The site on this Actinomadura scramblase posed a problem of mixed chemistry. Its strands and loops placed acidic side chains and exposed backbone beside hydrophobic patches, so a binder had to cover nonpolar surface without stranding polar groups.

Target sequence: MSALFGTGELLFSDDVFTDWEGAVLARVRRPRQTWRTMFTSGGKLQVVRADETLLFEMPNVDTGGVDEFRVEAADGIPPASVRKRRKLSPLKLEYTVQDDAGTPLGAVKTNPAWSPVEAEGTSGSPVATARLTGGHSWTVDLRANTSPGWDAVMLAMVIIADEMQGELSGMG

Starting 64-residue minibinder: MTREELRELAIRLAEELARRGSAESEANRAIVLNYLRHPPKSPEPERLWERFLRKMDERLRAAA

Computed backbone of the complex, before any changes:
Amino acid sequence: MSALFGTGELLFSDDVFTDWEGAVLARVRRPRQTWRTMFTSGGKLQVVRADETLLFEMPNVDTGGVDEFRVEAADGIPPASVRKRRKLSPLKLEYTVQDDAGTPLGAVKTNPAWSPVEAEGTSGSPVATARLTGGHSWTVDLRANTSPGWDAVMLAMVIIADEMQGELSGMG
Amino acid sequence: MTREELRELAIRLAEELARRGSAESEANRAIVLNYLRHPPKSPEPERLWERFLRKMDERLRAAA
Repeated sequence: MSALFGTGELLFSDDVFTDWEGAVLARVRRPRQTWRTMFTSGGKLQVVRADETLLFEMPNVDTGGVDEFRVEAADGIPPASVRKRRKLSPLKLEYTVQDDAGTPLGAVKTNPAWSPVEAEGTSGSPVATARLTGGHSWTVDLRANTSPGWDAVMLAMVIIADEMQGELSGMG
Repeated sequence: MTREELRELAIRLAEELARRGSAESEANRAIVLNYLRHPPKSPEPERLWERFLRKMDERLRAAA
């Protein structure tokens, strides 16, 4: 079971993570554009539990793609850095994942369609998978032995994947 | 349940969730409407969605 939620079988839709019984596990809080955020160079996405307890923050991924970011986790969740590998193939997207000390934790792999999104540990063992299940809804499967830090990284990648799906569909 | 039966259940659930009006009900209604708009096309997601819809139905009946 997931260290963050007690279940590894999640549904993501409309900025909400639920289990497959409809219980809200987490919500994405997006920054409002205020005069203050205009002067502080944008806001961050906050991912919170149903009781509004912060789980982690991540950059707002609304433009230009995502090359590198930090998952800035709340108390009890180790932070991680995620960085896109240089293009080695136009058919593959890969992000390396490291802890705060720079120690490799594994990778997140996907493709230009952004589904599936697959996370692996350093040995290549599976950590998590997310798949588009229609429109903007995602199945998310977190392995029983995930850590809170990996759970947070995977949730961040699902949020990014969903944003990228919107950009692909809404290209105009 | 058949795909048609699940669709009918989802429509009924969306209506019931609209009547409840809580933040959780609004989130779940959005999820159910997205299912209706974009139903799954393969067996594994279909099983997960059936579980979701049936559990939602059970929870809403128990709260009545």

All structures were computed, and every change in binding reflects how a structure prediction model scored the interface, with nothing measured.

The first candidate carried R59D in binder helix 3, where arginine hydrogen-bonded to the backbone of target E21 and G22. It scored below the starting design, and the model could not place it confidently. Aspartate probably lacked the reach and the donor groups for those bonds.

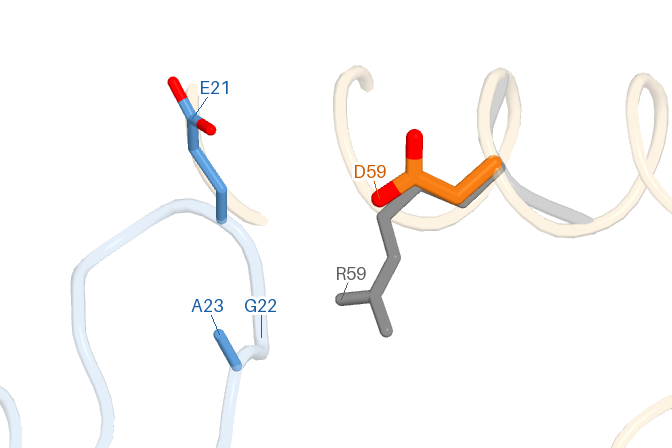
R59D laid onto the earlier pose near target E21, G22 and A23, with the old side chain gray, the new one orange and target residues blue. Each close-up shows one of several predicted models, with close polar atoms joined by dashes; some don't hold up in repeat predictions, and the text doesn't count them.

R59N replaced the same backbone-binding arginine with a neutral amide. It ranked worse, again with an uncertain placement. Asparagine can donate hydrogen bonds, so the two results suggested that length or positive charge mattered here.

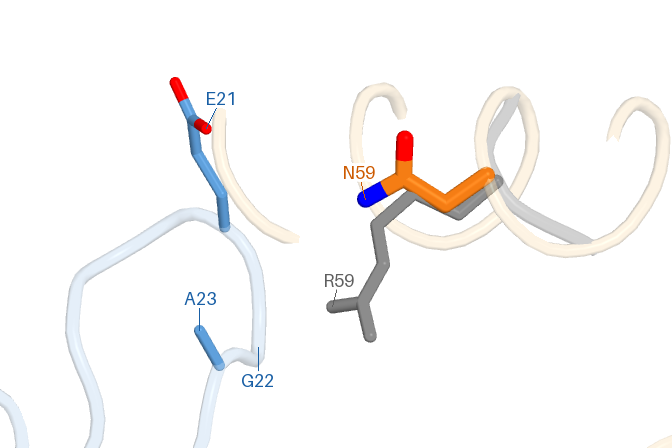
R59N laid onto the earlier pose near target E21, G22 and A23.

L48I changed a helix 3 leucine that rested against target W20. Predicted affinity was lower, and no reliable binding geometry emerged. Isoleucine branches close to the backbone, which may have suited the helix or the neighboring ring poorly.

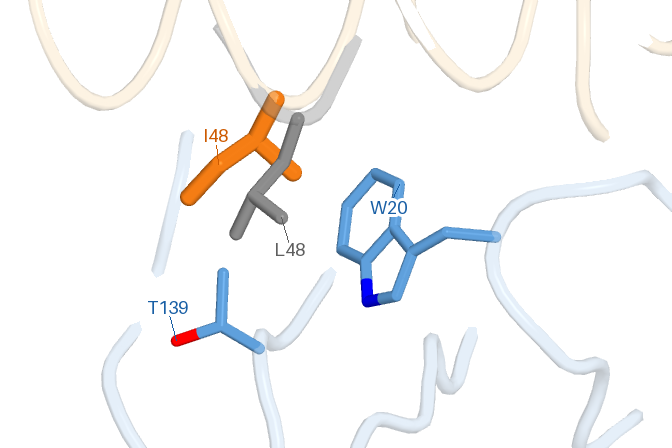
L48I laid onto the earlier pose near target W20 and T139.

I31L made the reverse swap in helix 2, where isoleucine grazed target L11, S13, D14 and T18. The candidate was inferior by the score and could not be docked with confidence. Such light contacts did not explain the loss.

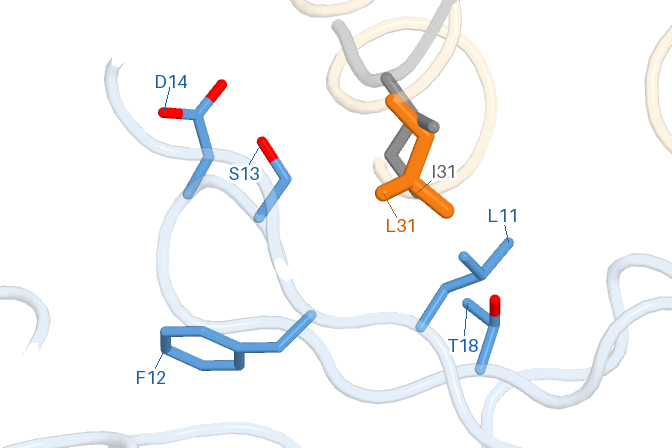
I31L near target L11, F12, S13, D14 and T18.

A30E, N34G and W49F came together. Binder A30 had touched target D14, N34 had hydrogen-bonded to target S137, and W49 had covered target L11, W20 and T133 while hydrogen-bonding to T133. The combination was predicted to bind worse, in an unsettled orientation. It put an acid near an acid and removed side-chain hydrogen-bonding groups, but no single mutation could be blamed.

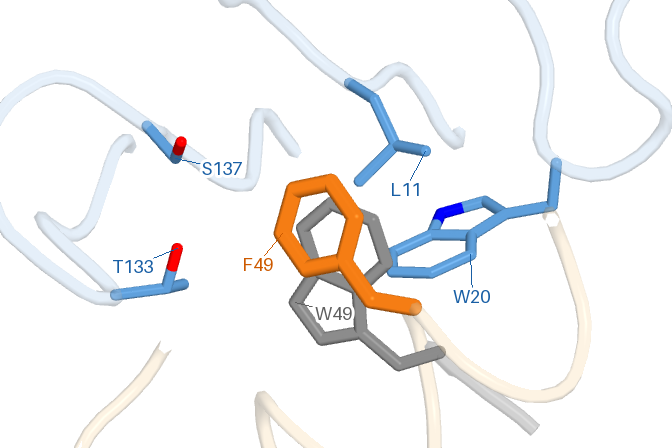
W49F near target L11, W20, T133 and S137.

W49I changed only that tryptophan, with its contacts to target L11, W20 and T133. It scored below the starting design and gave no trustworthy complex. Isoleucine kept the hydrophobic character, so the missing feature was probably the indole's broad face or its NH.

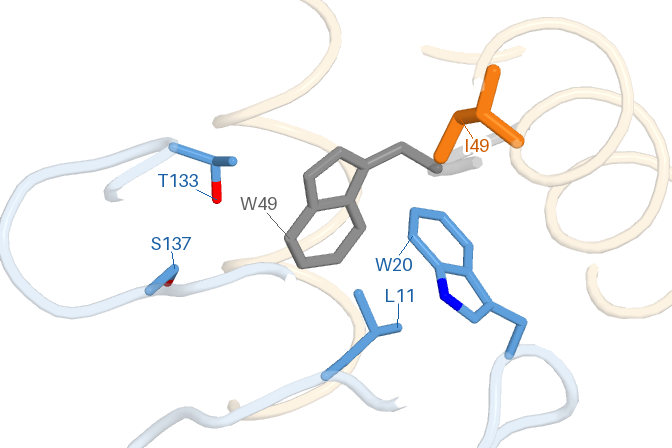
W49I near target L11, W20, T133 and S137.

M56L altered a helix 3 methionine lying against target G22. Predicted affinity was far higher, and this became the working design. The leucine only brushed target E21, while binder A23 gained a backbone hydrogen bond to target R27. A shorter side chain may have let the binder settle differently, though the local contacts did not account for so large a gain.

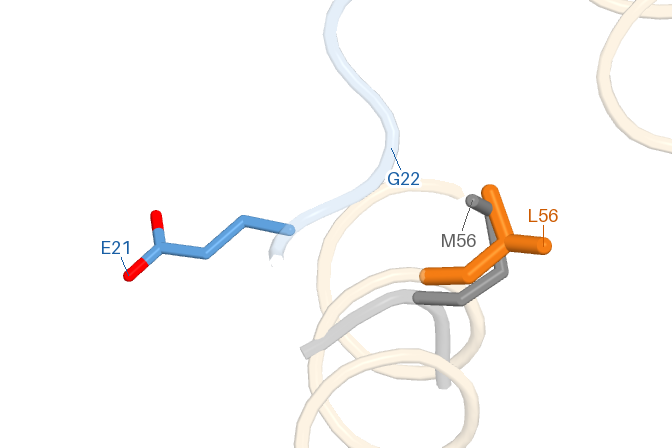
M56L near target E21 and G22.

N28Q lengthened a helix 2 amide that touched target G22 and hydrogen-bonded to its backbone. The candidate ranked far better, and the mutation was carried forward. Glutamine kept the bond but no longer pressed against G22, and binder I31 gained contact with target V16. The extra methylene plausibly preserved the bond at a more comfortable spacing.

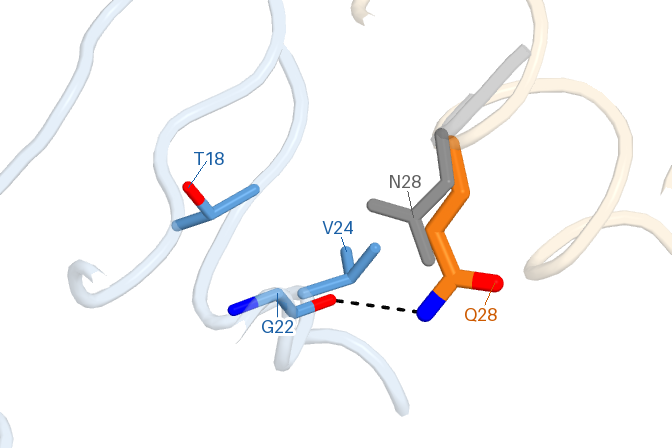
N28Q near target T18, G22 and V24.

A23N replaced a helix 2 alanine that by then only skimmed target R27. The score was essentially unchanged, so the alanine stayed. The new residue made a hydrogen bond to R27 involving backbone, which apparently added little, as alanine had shown such a bond earlier.

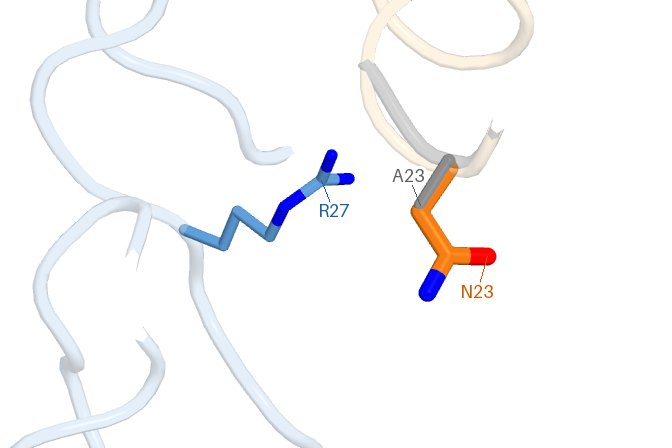
A23N near target R27.

E24F put an aromatic ring in place of a helix 2 glutamate that leaned on target V24. It was predicted to bind far worse. The phenylalanine met target A50 instead of V24. It may have been too bulky for the original spot, or the negative charge may have been useful near target R27.

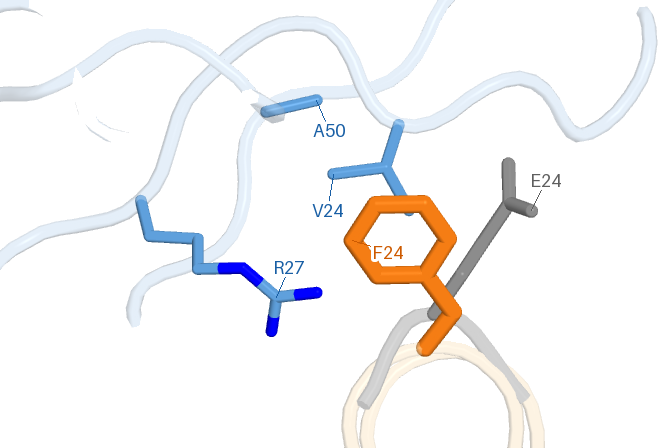
E24F near target V24, R27 and A50.

N34V changed the binder asparagine that hydrogen-bonded to target S137 and the backbone of G135. It scored far below the working design, and its position on the target was left in doubt. Valine's side chain could make neither bond and probably left polar groups without a partner.

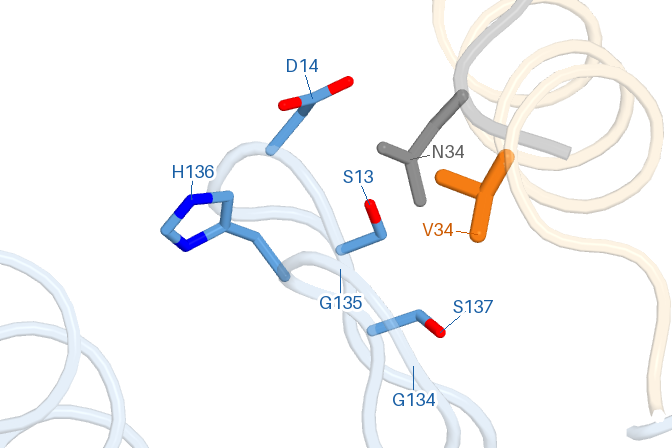
N34V near target S13, D14, G134, G135, H136 and S137.

A23E, A30R and P45H were introduced together. Binder A23 had lightly touched target R27, A30 had sat against target D14, and P45 in helix 3 had grazed target T133. The candidate was superior by the score and became the working design.

Binder E23 lay against target R27 and formed a salt bridge with R29, although it also approached the like-charged E52. Binder R30 formed a salt bridge with target D14, and H45 contacted target T133 and T139, hydrogen-bonding to the former. Binder W49 gained contact with target S137, while N34 lost its bond to that serine. Better charge pairing and added polar contact were plausible causes, but the share of each mutation was unknown.

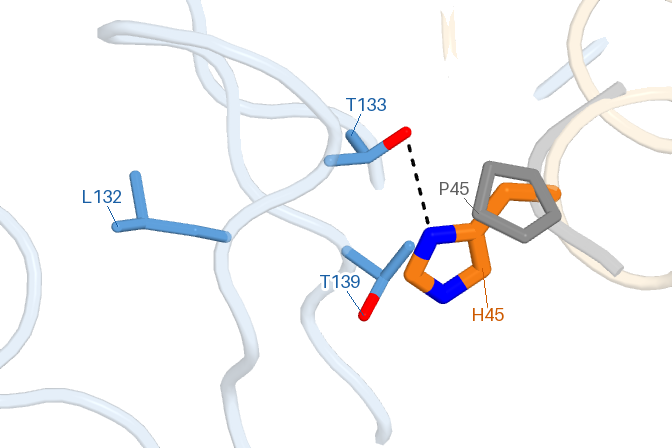
P45H near target L132, T133 and T139.

K55Y replaced a helix 3 lysine lying along target E21. The candidate ranked far worse and yielded no dependable pose. A flexible, positive side chain probably suited this acidic loop better than a stiff ring.

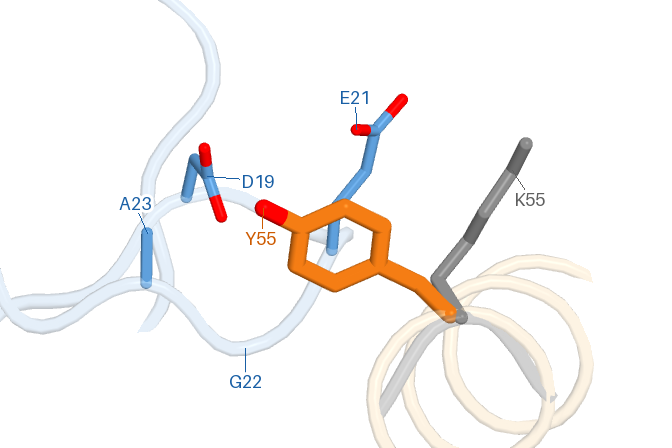
K55Y laid onto the earlier pose near target D19, E21, G22 and A23.

W49Y exchanged the tryptophan, now touching target L11, W20, T133 and S137, for a smaller polar aromatic. Predicted affinity was lower. Tyrosine kept L11 and W20 but lost S137 and T133, including the hydrogen bond. Helix 2 contacts also changed: binder R30 lost its salt bridge, I31 traded target S13 and V16 for L11, E23 paired with target R27, and N34 regained target S137. As with isoleucine, the replacement seemed unable to span both the hydrophobic patch and the polar loop.

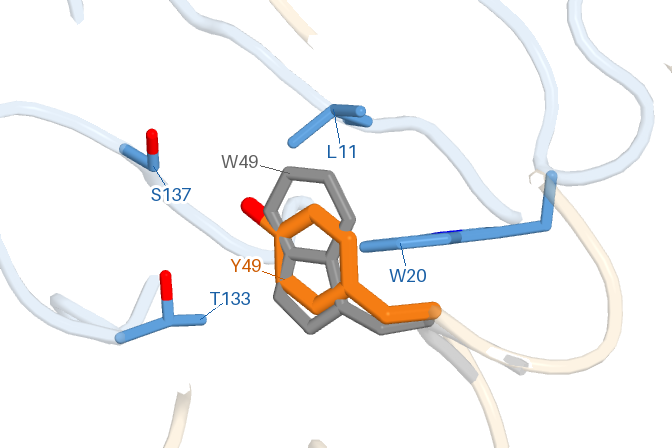
W49Y near target L11, W20, T133 and S137.

L48R placed a charge at the binder leucine resting on target W20. It ranked about level with the working design and was not kept. Arginine maintained the W20 contact, reached target T139 and formed a salt bridge with target D141. Its unbranched stem may have stood in for leucine where isoleucine could not, with the ion pair perhaps only repaying the cost of shedding water.

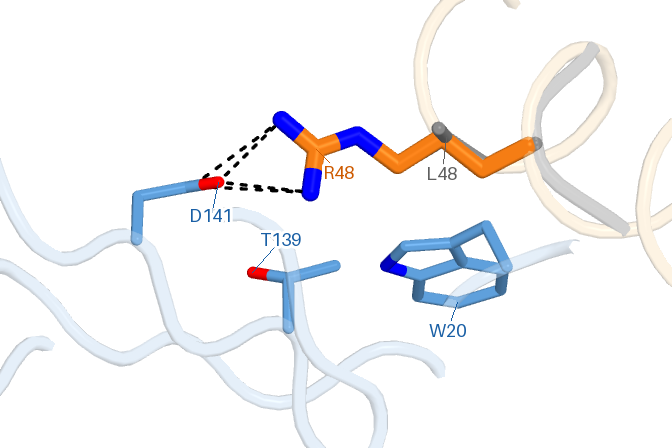
L48R near target W20, T139 and D141.

E23W, E24V and N34W made three polar positions of helix 2 hydrophobic. Binder E23 had touched target R27 and paired with R29, E24 had brushed target V24 and R27, and N34 had hydrogen-bonded to target S13. The candidate was far inferior by the score, with no convincing bound arrangement. The loss of polar partners was a likely cause, consistent with E24F and N34V, though the individual effects could not be separated.

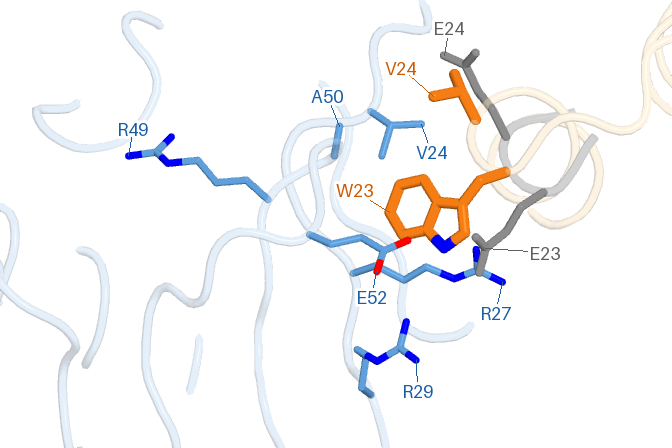
E23W and E24V near target V24, R27, R29, R49, A50 and E52.

The best design overall carried M56L, N28Q, A23E, A30R and P45H. It ranked far better than the start, and its interface was predicted with confidence.

Final sequence: MTREELRELAIRLAEELARRGSEESEAQRRIVLNYLRHPPKSPEHERLWERFLRKLDERLRAAA

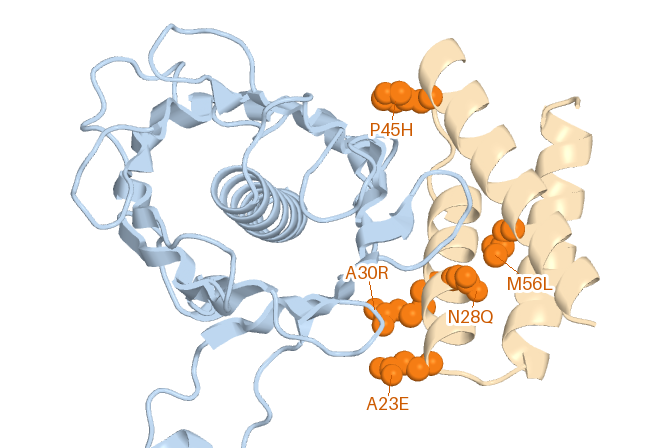
The final complex, with the target pale blue, the binder pale orange and side chains that differ from the start as orange spheres.

The predictions favored a hydrophobic center over target L11 and W20, built from binder W49, L48 and F52, the last of which was never varied. Tryptophan suited position 49, where it also bonded to target T133, and position 48 accepted leucine or arginine. Along the target's E21 and G22 loop, they favored long polar side chains at Q28, K55 and R59, with leucine preferred to methionine at 56. Elsewhere, the higher-scoring designs kept binder E24, I31 and the hydrogen-bonding N34. Binder E23 facing target R29, R30 facing D14 and H45 facing T133 were supported only as a group.

The changes to avoid, by these predictions, were smaller side chains at 49, short ones at 59, swaps between leucine and isoleucine at 31 or 48, and hydrophobic or aromatic replacements at 24, 34 and 55.